# Editing an antibody against PhoB

The target was PhoB, from Gammaproteobacteria: MGPTEFKMLHFFMTHQEGVYSREQLLNNVWGTNVYVEDRTVDVHIRRLRKALEDAGHDKLIQTVRGAGYRFSTKA

The starting antibody Fv, with its heavy chain (HC) and light chain (LC) each numbered sequentially, was: VH: QVQLQESGAEVMKPGASVKISCKATGYTLTYSIIEWVKQRPGHGLEWIGEIDVKDSYTYYNEKFKGKATFTADTSSNTAYMQLSSLTSEDSAVYYCARWYNSGLYWGQGTTLTVSS VL: DIELTQSPATLSVTPGDSVSLSCRASQSVGSKLHWYQQKSHESPRLLIKYASTLVSGIPSRFSGSGSGTDFTLSINSVETEDFGMYFCQQFDSDPLTFGGGTKLEIK

Modelled complex:
Amino acid sequence: MGPTEFKMLHFFMTHQEGVYSREQLLNNVWGTNVYVEDRTVDVHIRRLRKALEDAGHDKLIQTVRGAGYRFSTKA
Amino acid sequence: QVQLQESGAEVMKPGASVKISCKATGYTLTYSIIEWVKQRPGHGLEWIGEIDVKDSYTYYNEKFKGKATFTADTSSNTAYMQLSSLTSEDSAVYYCARWYNSGLYWGQGTTLTVSS
Amino acid sequence: DIELTQSPATLSVTPGDSVSLSCRASQSVGSKLHWYQQKSHESPRLLIKYASTLVSGIPSRFSGSGSGTDFTLSINSVETEDFGMYFCQQFDSDPLTFGGGTKLEIK
Repeated sequence: MGPTEFKMLHFFMTHQEGVYSREQLLNNVWGTNVYVEDRTVDVHIRRLRKALEDAGHDKLIQTVRGAGYRFSTKA
Repeated sequence: QVQLQESGAEVMKPGASVKISCKATGYTLTYSIIEWVKQRPGHGLEWIGEIDVKDSYTYYNEKFKGKATFTADTSSNTAYMQLSSLTSEDSAVYYCARWYNSGLYWGQGTTLTVSS
Repeated sequence: DIELTQSPATLSVTPGDSVSLSCRASQSVGSKLHWYQQKSHESPRLLIKYASTLVSGIPSRFSGSGSGTDFTLSINSVETEDFGMYFCQQFDSDPLTFGGGTKLEIK
């Protein structure tokens, strides 16, 4: 897991159950001083899910279609 | 002026491999996500996959796993797609495209013809 | 995979007519849908991003609307340079997918 994926995971675990848009994730994970495309968020979500897959935790990162992403421990 | 310039048209035999280039001018490719798209006459547009150029992270549409391989060379500001084991089904126009300001902007396309 | 269905397949009009092109998604994509124009022997040209945002440099006669599953590209007073193919593309879910296109042709 790279530094960006770790930072993204930390944000999700400290903000569980909230739905965060790509823009909100950009601001909280990459900061406001670096220009990064919205697509980069989706790519890193995919990378984070892959990194969590070995422990069976990839499904904790949920896509909320049209709204963004959510970390949830609820089934 | 920002452009993606693809390599010229290719005529190939079945079973061969081809490498299509996508050179960026007017901006630095390093921080880009580059998409690759196939267009066949009468079949529309199909997403092949993408590369995050900064660390060469690649992701492929399942349809194209084993067919396409993406690389990038930041020193030449160029992304590449290699297509292997060519068949007539691979005859198409291939595009690279980049994300900019939440939009997707396309190169001019590379025509590949696979014939015996 | 999210399927994008465009209608009509072909639209024959006279310059000066106003037209609407439809794109329907098999599941919600929110507003994460782009519209493109493609003329013969050219690459796709981005017209509308995020369903409704006109790209800088695109004539104001083009507009987009919709969200979720139903999207419309509108052209007010079609001009001769507008004839060609139009297609939608979603980027909400992988794989990225494209509509089959609408051909806008002169009557």

All structures and binding outcomes here were computed, not measured.

## HC Y59W

We began in CDR-H2, where HC Tyr59 rested against the target's Arg46. With tryptophan there, predicted binding was reduced. The complex could not be placed reliably; perhaps the larger ring did not fit.

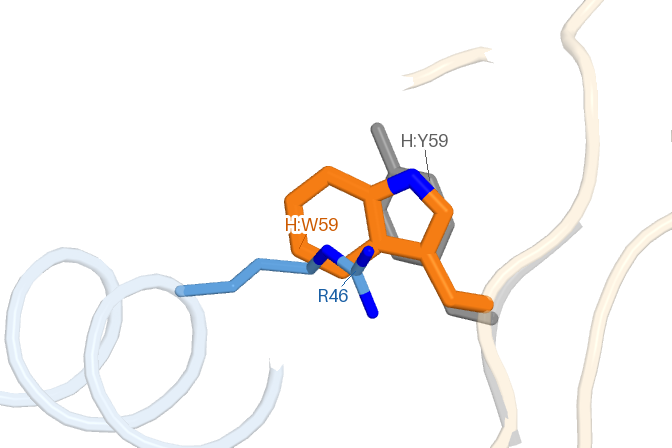
HC Y59W is overlaid on the earlier pose near Arg46, with the old side chain gray, the new one orange and target residues blue. Throughout, dashed lines are the polar contacts of just the one model drawn; the text goes by what most predictions agree on, which may be fewer bonds.

## HC Y57K + N101R

HC Tyr57 lay against the target's Arg47, and HC Asn101, in CDR-H3, made backbone hydrogen bonds with target Tyr35 and Glu37. Making both basic sharply reduced predicted binding and left the pose uncertain. Added positive charge plausibly suited this arginine-rich surface poorly, though the pair could not separate the edits.

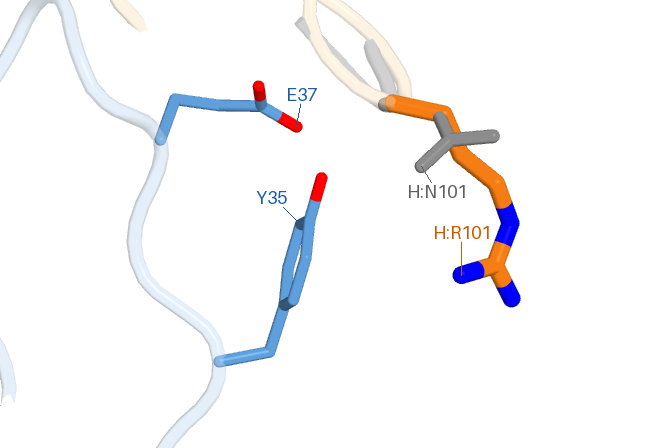
HC N101R is overlaid on the earlier pose by target Tyr35 and Glu37.

## HC D55R

HC Asp55, in CDR-H2, formed a salt bridge with target Arg47. Reversing its charge was computed to be strongly unfavorable. No dependable pose emerged, but an attraction had probably become a repulsion.

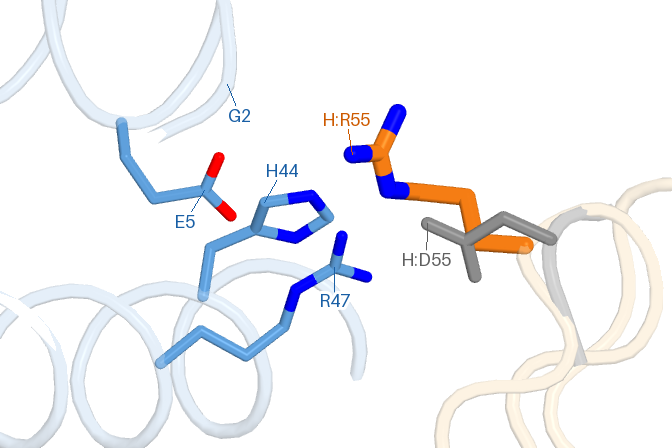
HC D55R is overlaid on the earlier pose near target His44 and Arg47.

## HC Y100F + LC G30A

HC Tyr100 grazed the target's Tyr35 and Glu37, while LC Gly30 brushed its Gly66. After these edits, predicted binding was essentially unchanged, and the starting design remained the baseline. HC Phe100 kept the same light contacts and LC Ala30 made no lasting ones, suggesting both positions were peripheral.

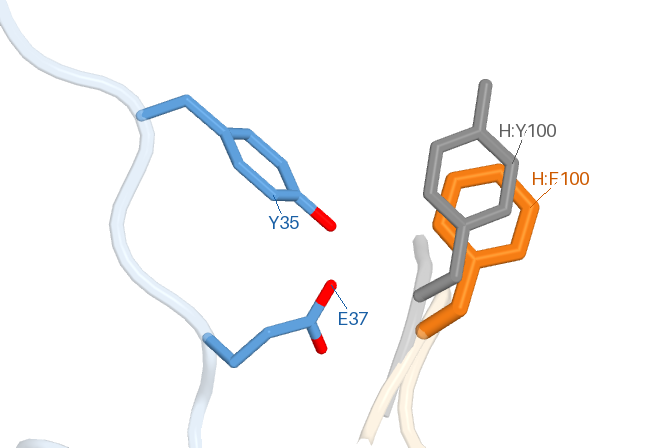
HC Y100F is shown beside target Tyr35 and Glu37.

## HC Y57K

This design replaced only HC Tyr57, the ring against target Arg47, with lysine. Predicted binding was greatly reduced, with no trustworthy pose. This edit was therefore damaging even without HC N101R, perhaps through lost packing as well as like charge.

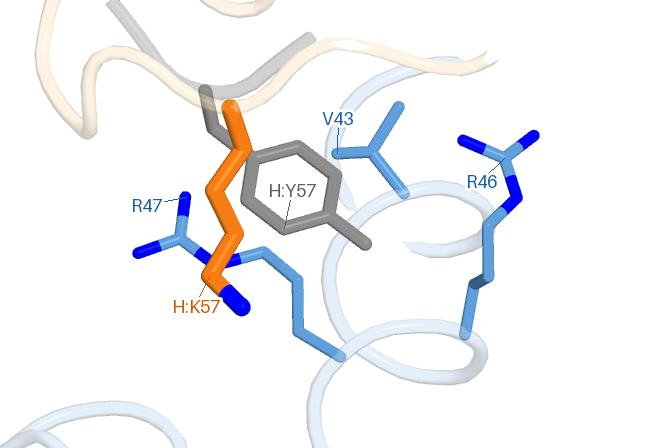
HC Y57K is overlaid on the earlier pose by target Val43, Arg46 and Arg47.

## HC Y57D

Next, the same tyrosine gave way to aspartate, opposite in charge to its neighbor, target Arg47. This was computed to be highly unfavorable, and the pose was again unresolved. With neither charge tolerated, losing the ring seemed the common cause.

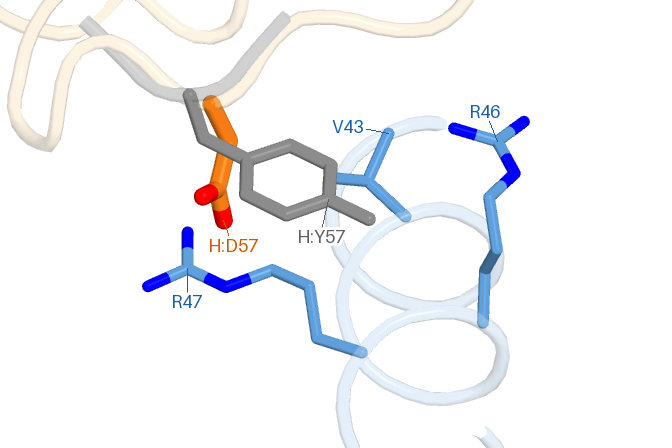
HC Y57D is overlaid on the earlier pose by target Val43, Arg46 and Arg47.

## LC K32A

LC Lys32, in CDR-L1, pressed against target Arg22, bringing two positive charges together. Trimming it to alanine improved predicted binding, and this design became the baseline. LC Ala32 made no lasting contact, and HC Asn101 lost its bond to target Tyr35, so the gain probably came from relieving repulsion.

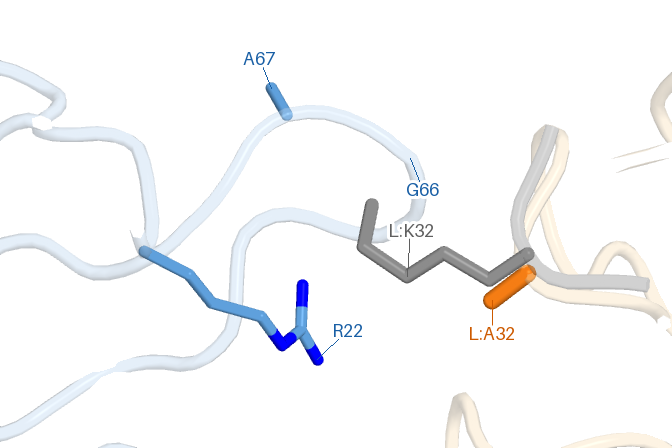
LC K32A is shown near target Arg22, Gly66 and Ala67.

## LC D94L

LC Asp94, in CDR-L3, formed salt bridges with target Arg39 and Arg46. With leucine in its place, predicted binding was reduced. Leucine leaned on Arg46 but could not balance either charge, a likely cost. Hydrogen bonds from LC Gln27 to target Arg65 and from LC Tyr50 to target Asp38 also disappeared.

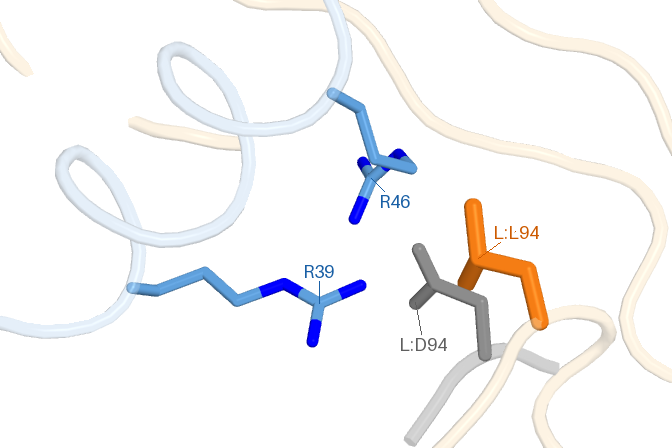
LC D94L is shown beside target Arg39 and Arg46.

## HC D52L

HC Asp52, in CDR-H2, made a second salt bridge to target Arg47. Leucine here was computed to be favorable, and joined the baseline. It only skimmed target Val43, His44 and Arg47, so contacts explained little. Possibly a nonpolar group was easier to bury near Val43, while HC Asp55 still supplied Arg47 with an acid.

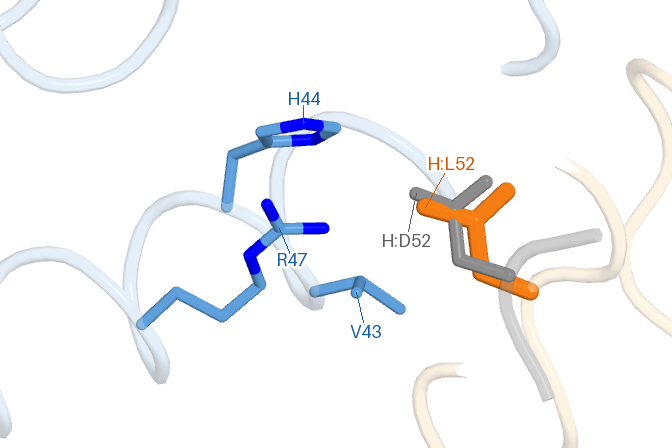
HC D52L is shown near target Val43, His44 and Arg47.

## HC L52T

That lightly touching leucine then became threonine, and predicted binding was reduced. HC Thr52 still grazed target Val43 and Arg47, but HC Tyr57 lost a contact with Val43, although LC Asp92 gained a salt bridge to target Arg22. The smaller, more polar side chain may have covered the Val43 patch less well.

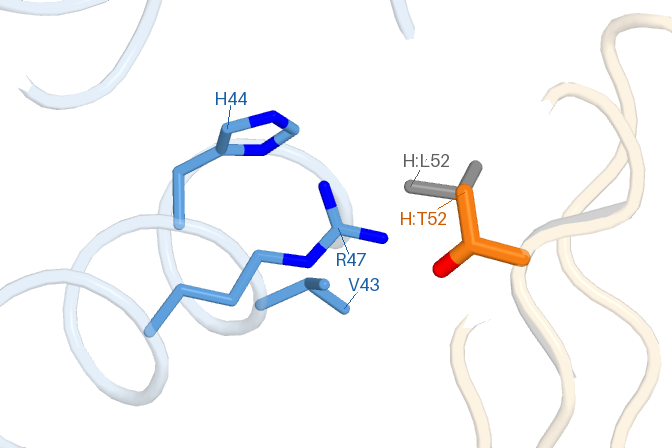
HC L52T is shown near target Val43, His44 and Arg47.

## HC N101W + LC D94Y

Aromatic rings replaced HC Asn101, which made backbone hydrogen bonds around target Glu37, and LC Asp94, the partner of target Arg39 and Arg46. Predicted binding was severely reduced. The pose was too uncertain to read; added bulk or the lost acid could have been responsible.

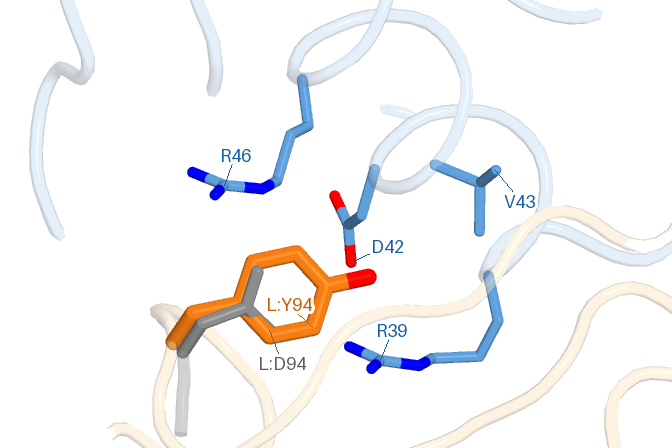
LC D94Y is overlaid on the earlier pose among target Arg39, Asp42, Val43 and Arg46.

## HC L52E + Y59Q

HC Leu52, skimming the target's Val43, His44 and Arg47, became glutamate, while HC Tyr59, against its Arg46, became glutamine. The pair was computed to be unfavorable. Yet HC Glu52 touched Val43, hydrogen-bonded to His44 and formed a salt bridge with Arg47, and HC Gln59 still met Arg46. Burying a charge, losing a ring, or the loss of LC Asp92's salt bridge to target Arg65 may have outweighed those gains.

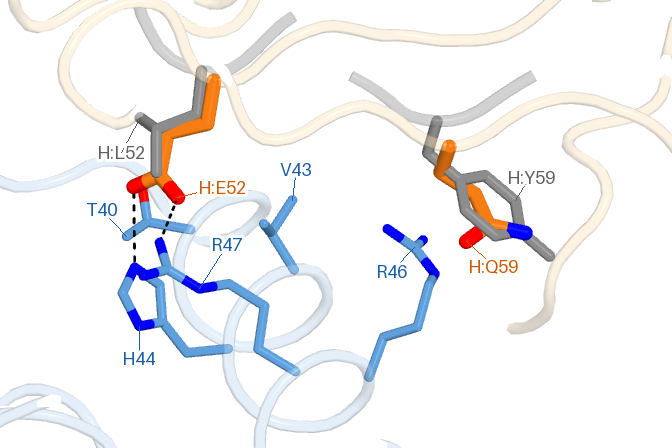
HC L52E + Y59Q is shown with target Val43, His44, Arg46 and Arg47.

## HC Y57L

HC Tyr57, by now lying across target Val43 and Arg47, became leucine. Predicted binding was markedly reduced. Leucine kept both contacts, although LC Asp92 lost its salt bridge to target Arg65. Alongside lysine and aspartate, this suggested a need for tyrosine's flat ring, which can stack against arginine.

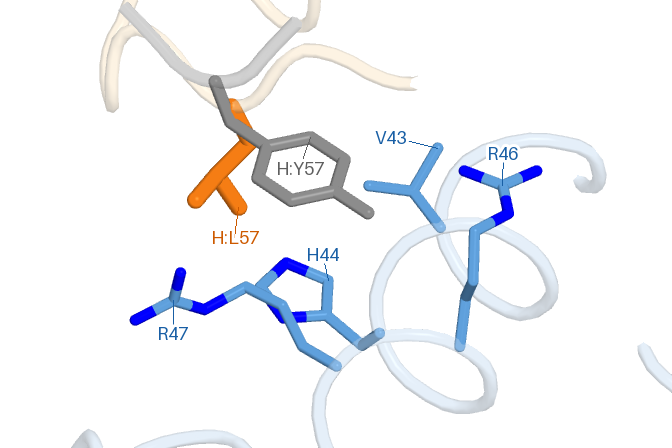
HC Y57L is shown with target Val43 and Arg47.

## LC D94L + P95D

LC Asp94, paired with target Arg39 and Arg46, became leucine, and LC Pro95, which had no regular target contact, became aspartate. Predicted binding was improved, and both edits entered the baseline.

LC Leu94 lay against target Asp42 and Arg46 and made backbone hydrogen bonds with Arg39 and Arg46, while LC Asp95 took over the salt bridge to Arg46. LC Asp92 gained one to target Arg22, though LC Gln27 and LC Ser93 lost their hydrogen bonds to target Arg65. Since leucine alone had been unfavorable on an earlier baseline, relocating the acid probably made it affordable. Removing proline may also have freed the loop, but LC P95D was never tested alone.

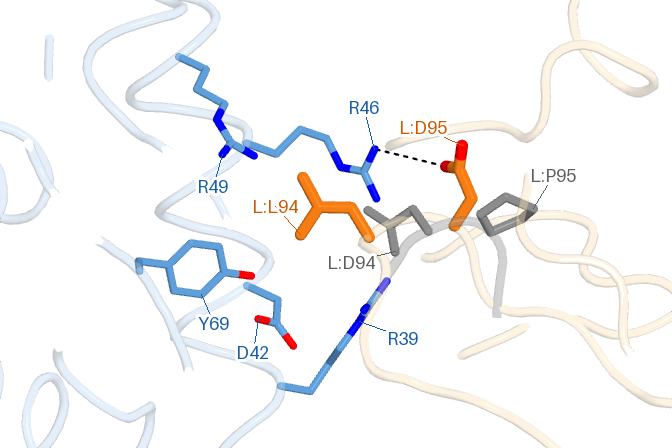
LC D94L + P95D is shown with target Arg39, Asp42 and Arg46.

## LC G30S + A32Y

In CDR-L1, LC Gly30 brushed target Gly66 and LC Ala32 stood clear. Enlarging both reduced predicted binding. Both new side chains reached Gly66, and LC Tyr32 also met target Arg22. These added contacts did not explain the loss, though crowding was possible.

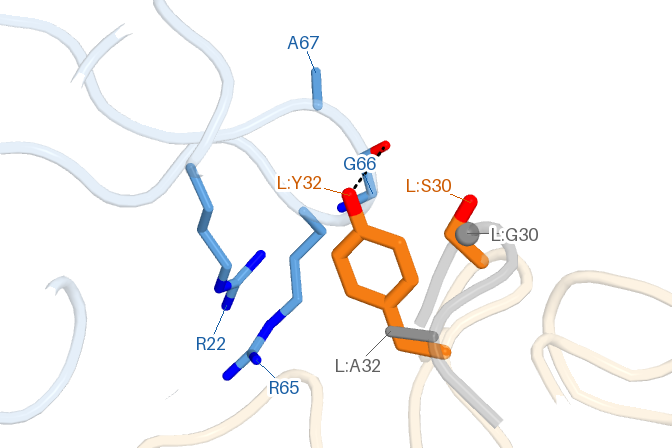
LC G30S + A32Y is shown near target Arg22, Arg65 and Gly66.

## LC S28E + D92H

LC Ser28 grazed target Arg65, while LC Asp92, in CDR-L3, formed salt bridges with target Arg22 and Arg65 and hydrogen-bonded to the backbone of target Gly66. Editing both was computed to be very unfavorable. The new residues merely rested on Arg65, and LC Asp95 lost its salt bridge to target Arg46. Dismantling the aspartate's network was the likeliest cause, though neither edit was isolated.

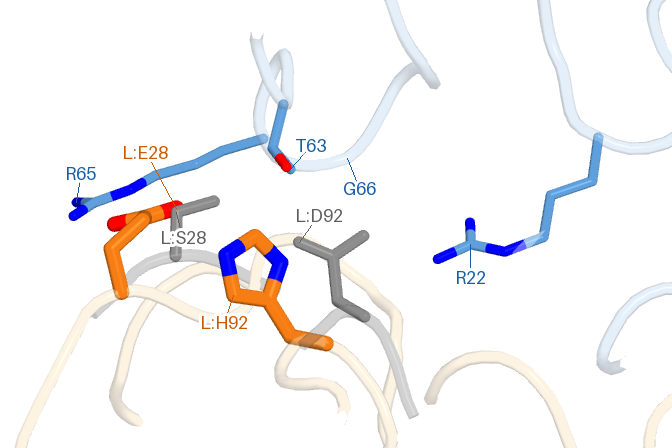
LC S28E + D92H is shown near target Arg22, Arg65 and Gly66.

## HC D55S

HC Asp55, still paired with target Arg47, became serine. Predicted binding was reduced, and the baseline stood. Serine kept a hydrogen bond to Arg47, but a neutral partner apparently could not replace an acid.

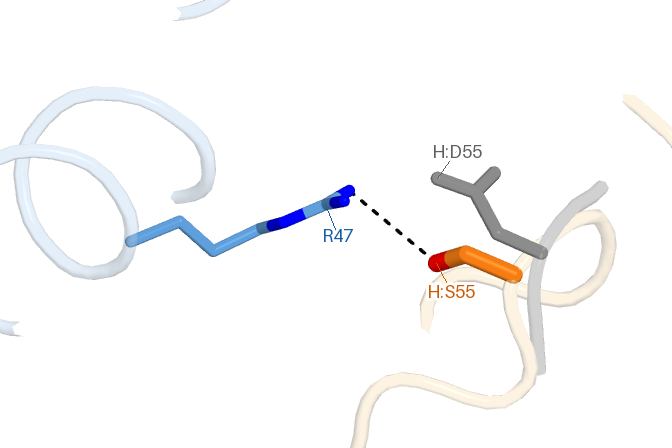
HC D55S is shown beside target Arg47.

## What the predictions favored

The best design carried HC D52L and LC K32A + D94L + P95D. Its predicted binding was greatly improved over the start, with moderate confidence in the modelled interface.

Its sequence was: VH: QVQLQESGAEVMKPGASVKISCKATGYTLTYSIIEWVKQRPGHGLEWIGEILVKDSYTYYNEKFKGKATFTADTSSNTAYMQLSSLTSEDSAVYYCARWYNSGLYWGQGTTLTVSS VL: DIELTQSPATLSVTPGDSVSLSCRASQSVGSALHWYQQKSHESPRLLIKYASTLVSGIPSRFSGSGSGTDFTLSINSVETEDFGMYFCQQFDSLDLTFGGGTKLEIK

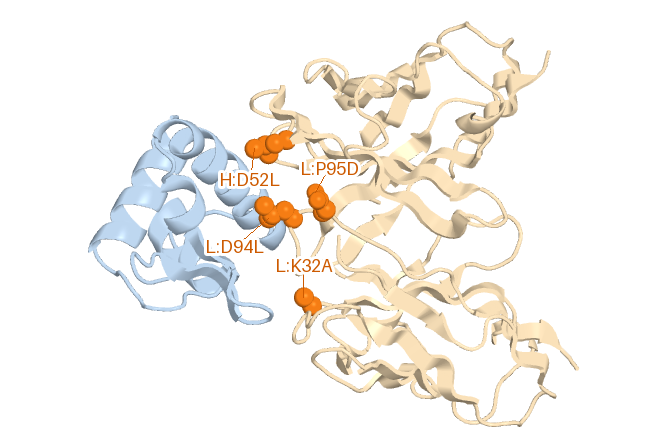
The final complex shows the target in pale blue, the binder in pale orange and the changed side chains as orange spheres.

The predictions favored well-placed acids facing the target's arginines: HC Asp55 at Arg47, LC Asp92 at Arg22 and Arg65, and LC Asp95 at Arg46. HC Glu35 and HC Glu50, never edited, paired with target Arg39, the latter also with Arg46.

Around those charges, they favored tyrosine at HC 57 and 59, against target Arg47 and Arg46, and leucine at HC 52, against target Val43. Leucine suited LC 94 when an acid sat beside it, and a small neutral residue suited LC 32. HC Ile33, HC Trp99 and LC Leu96, also unedited, enclosed target Arg39, while HC Asn101 and HC Ser102 hydrogen-bonded around target Glu37 and Asp38.

The predictions argued against placing positive charge beside the target's arginines, replacing the HC Tyr57 ring, or enlarging HC 59. They also discouraged removing an acid unless another nearby could serve the same arginine, and assuming that more contacts meant a better design.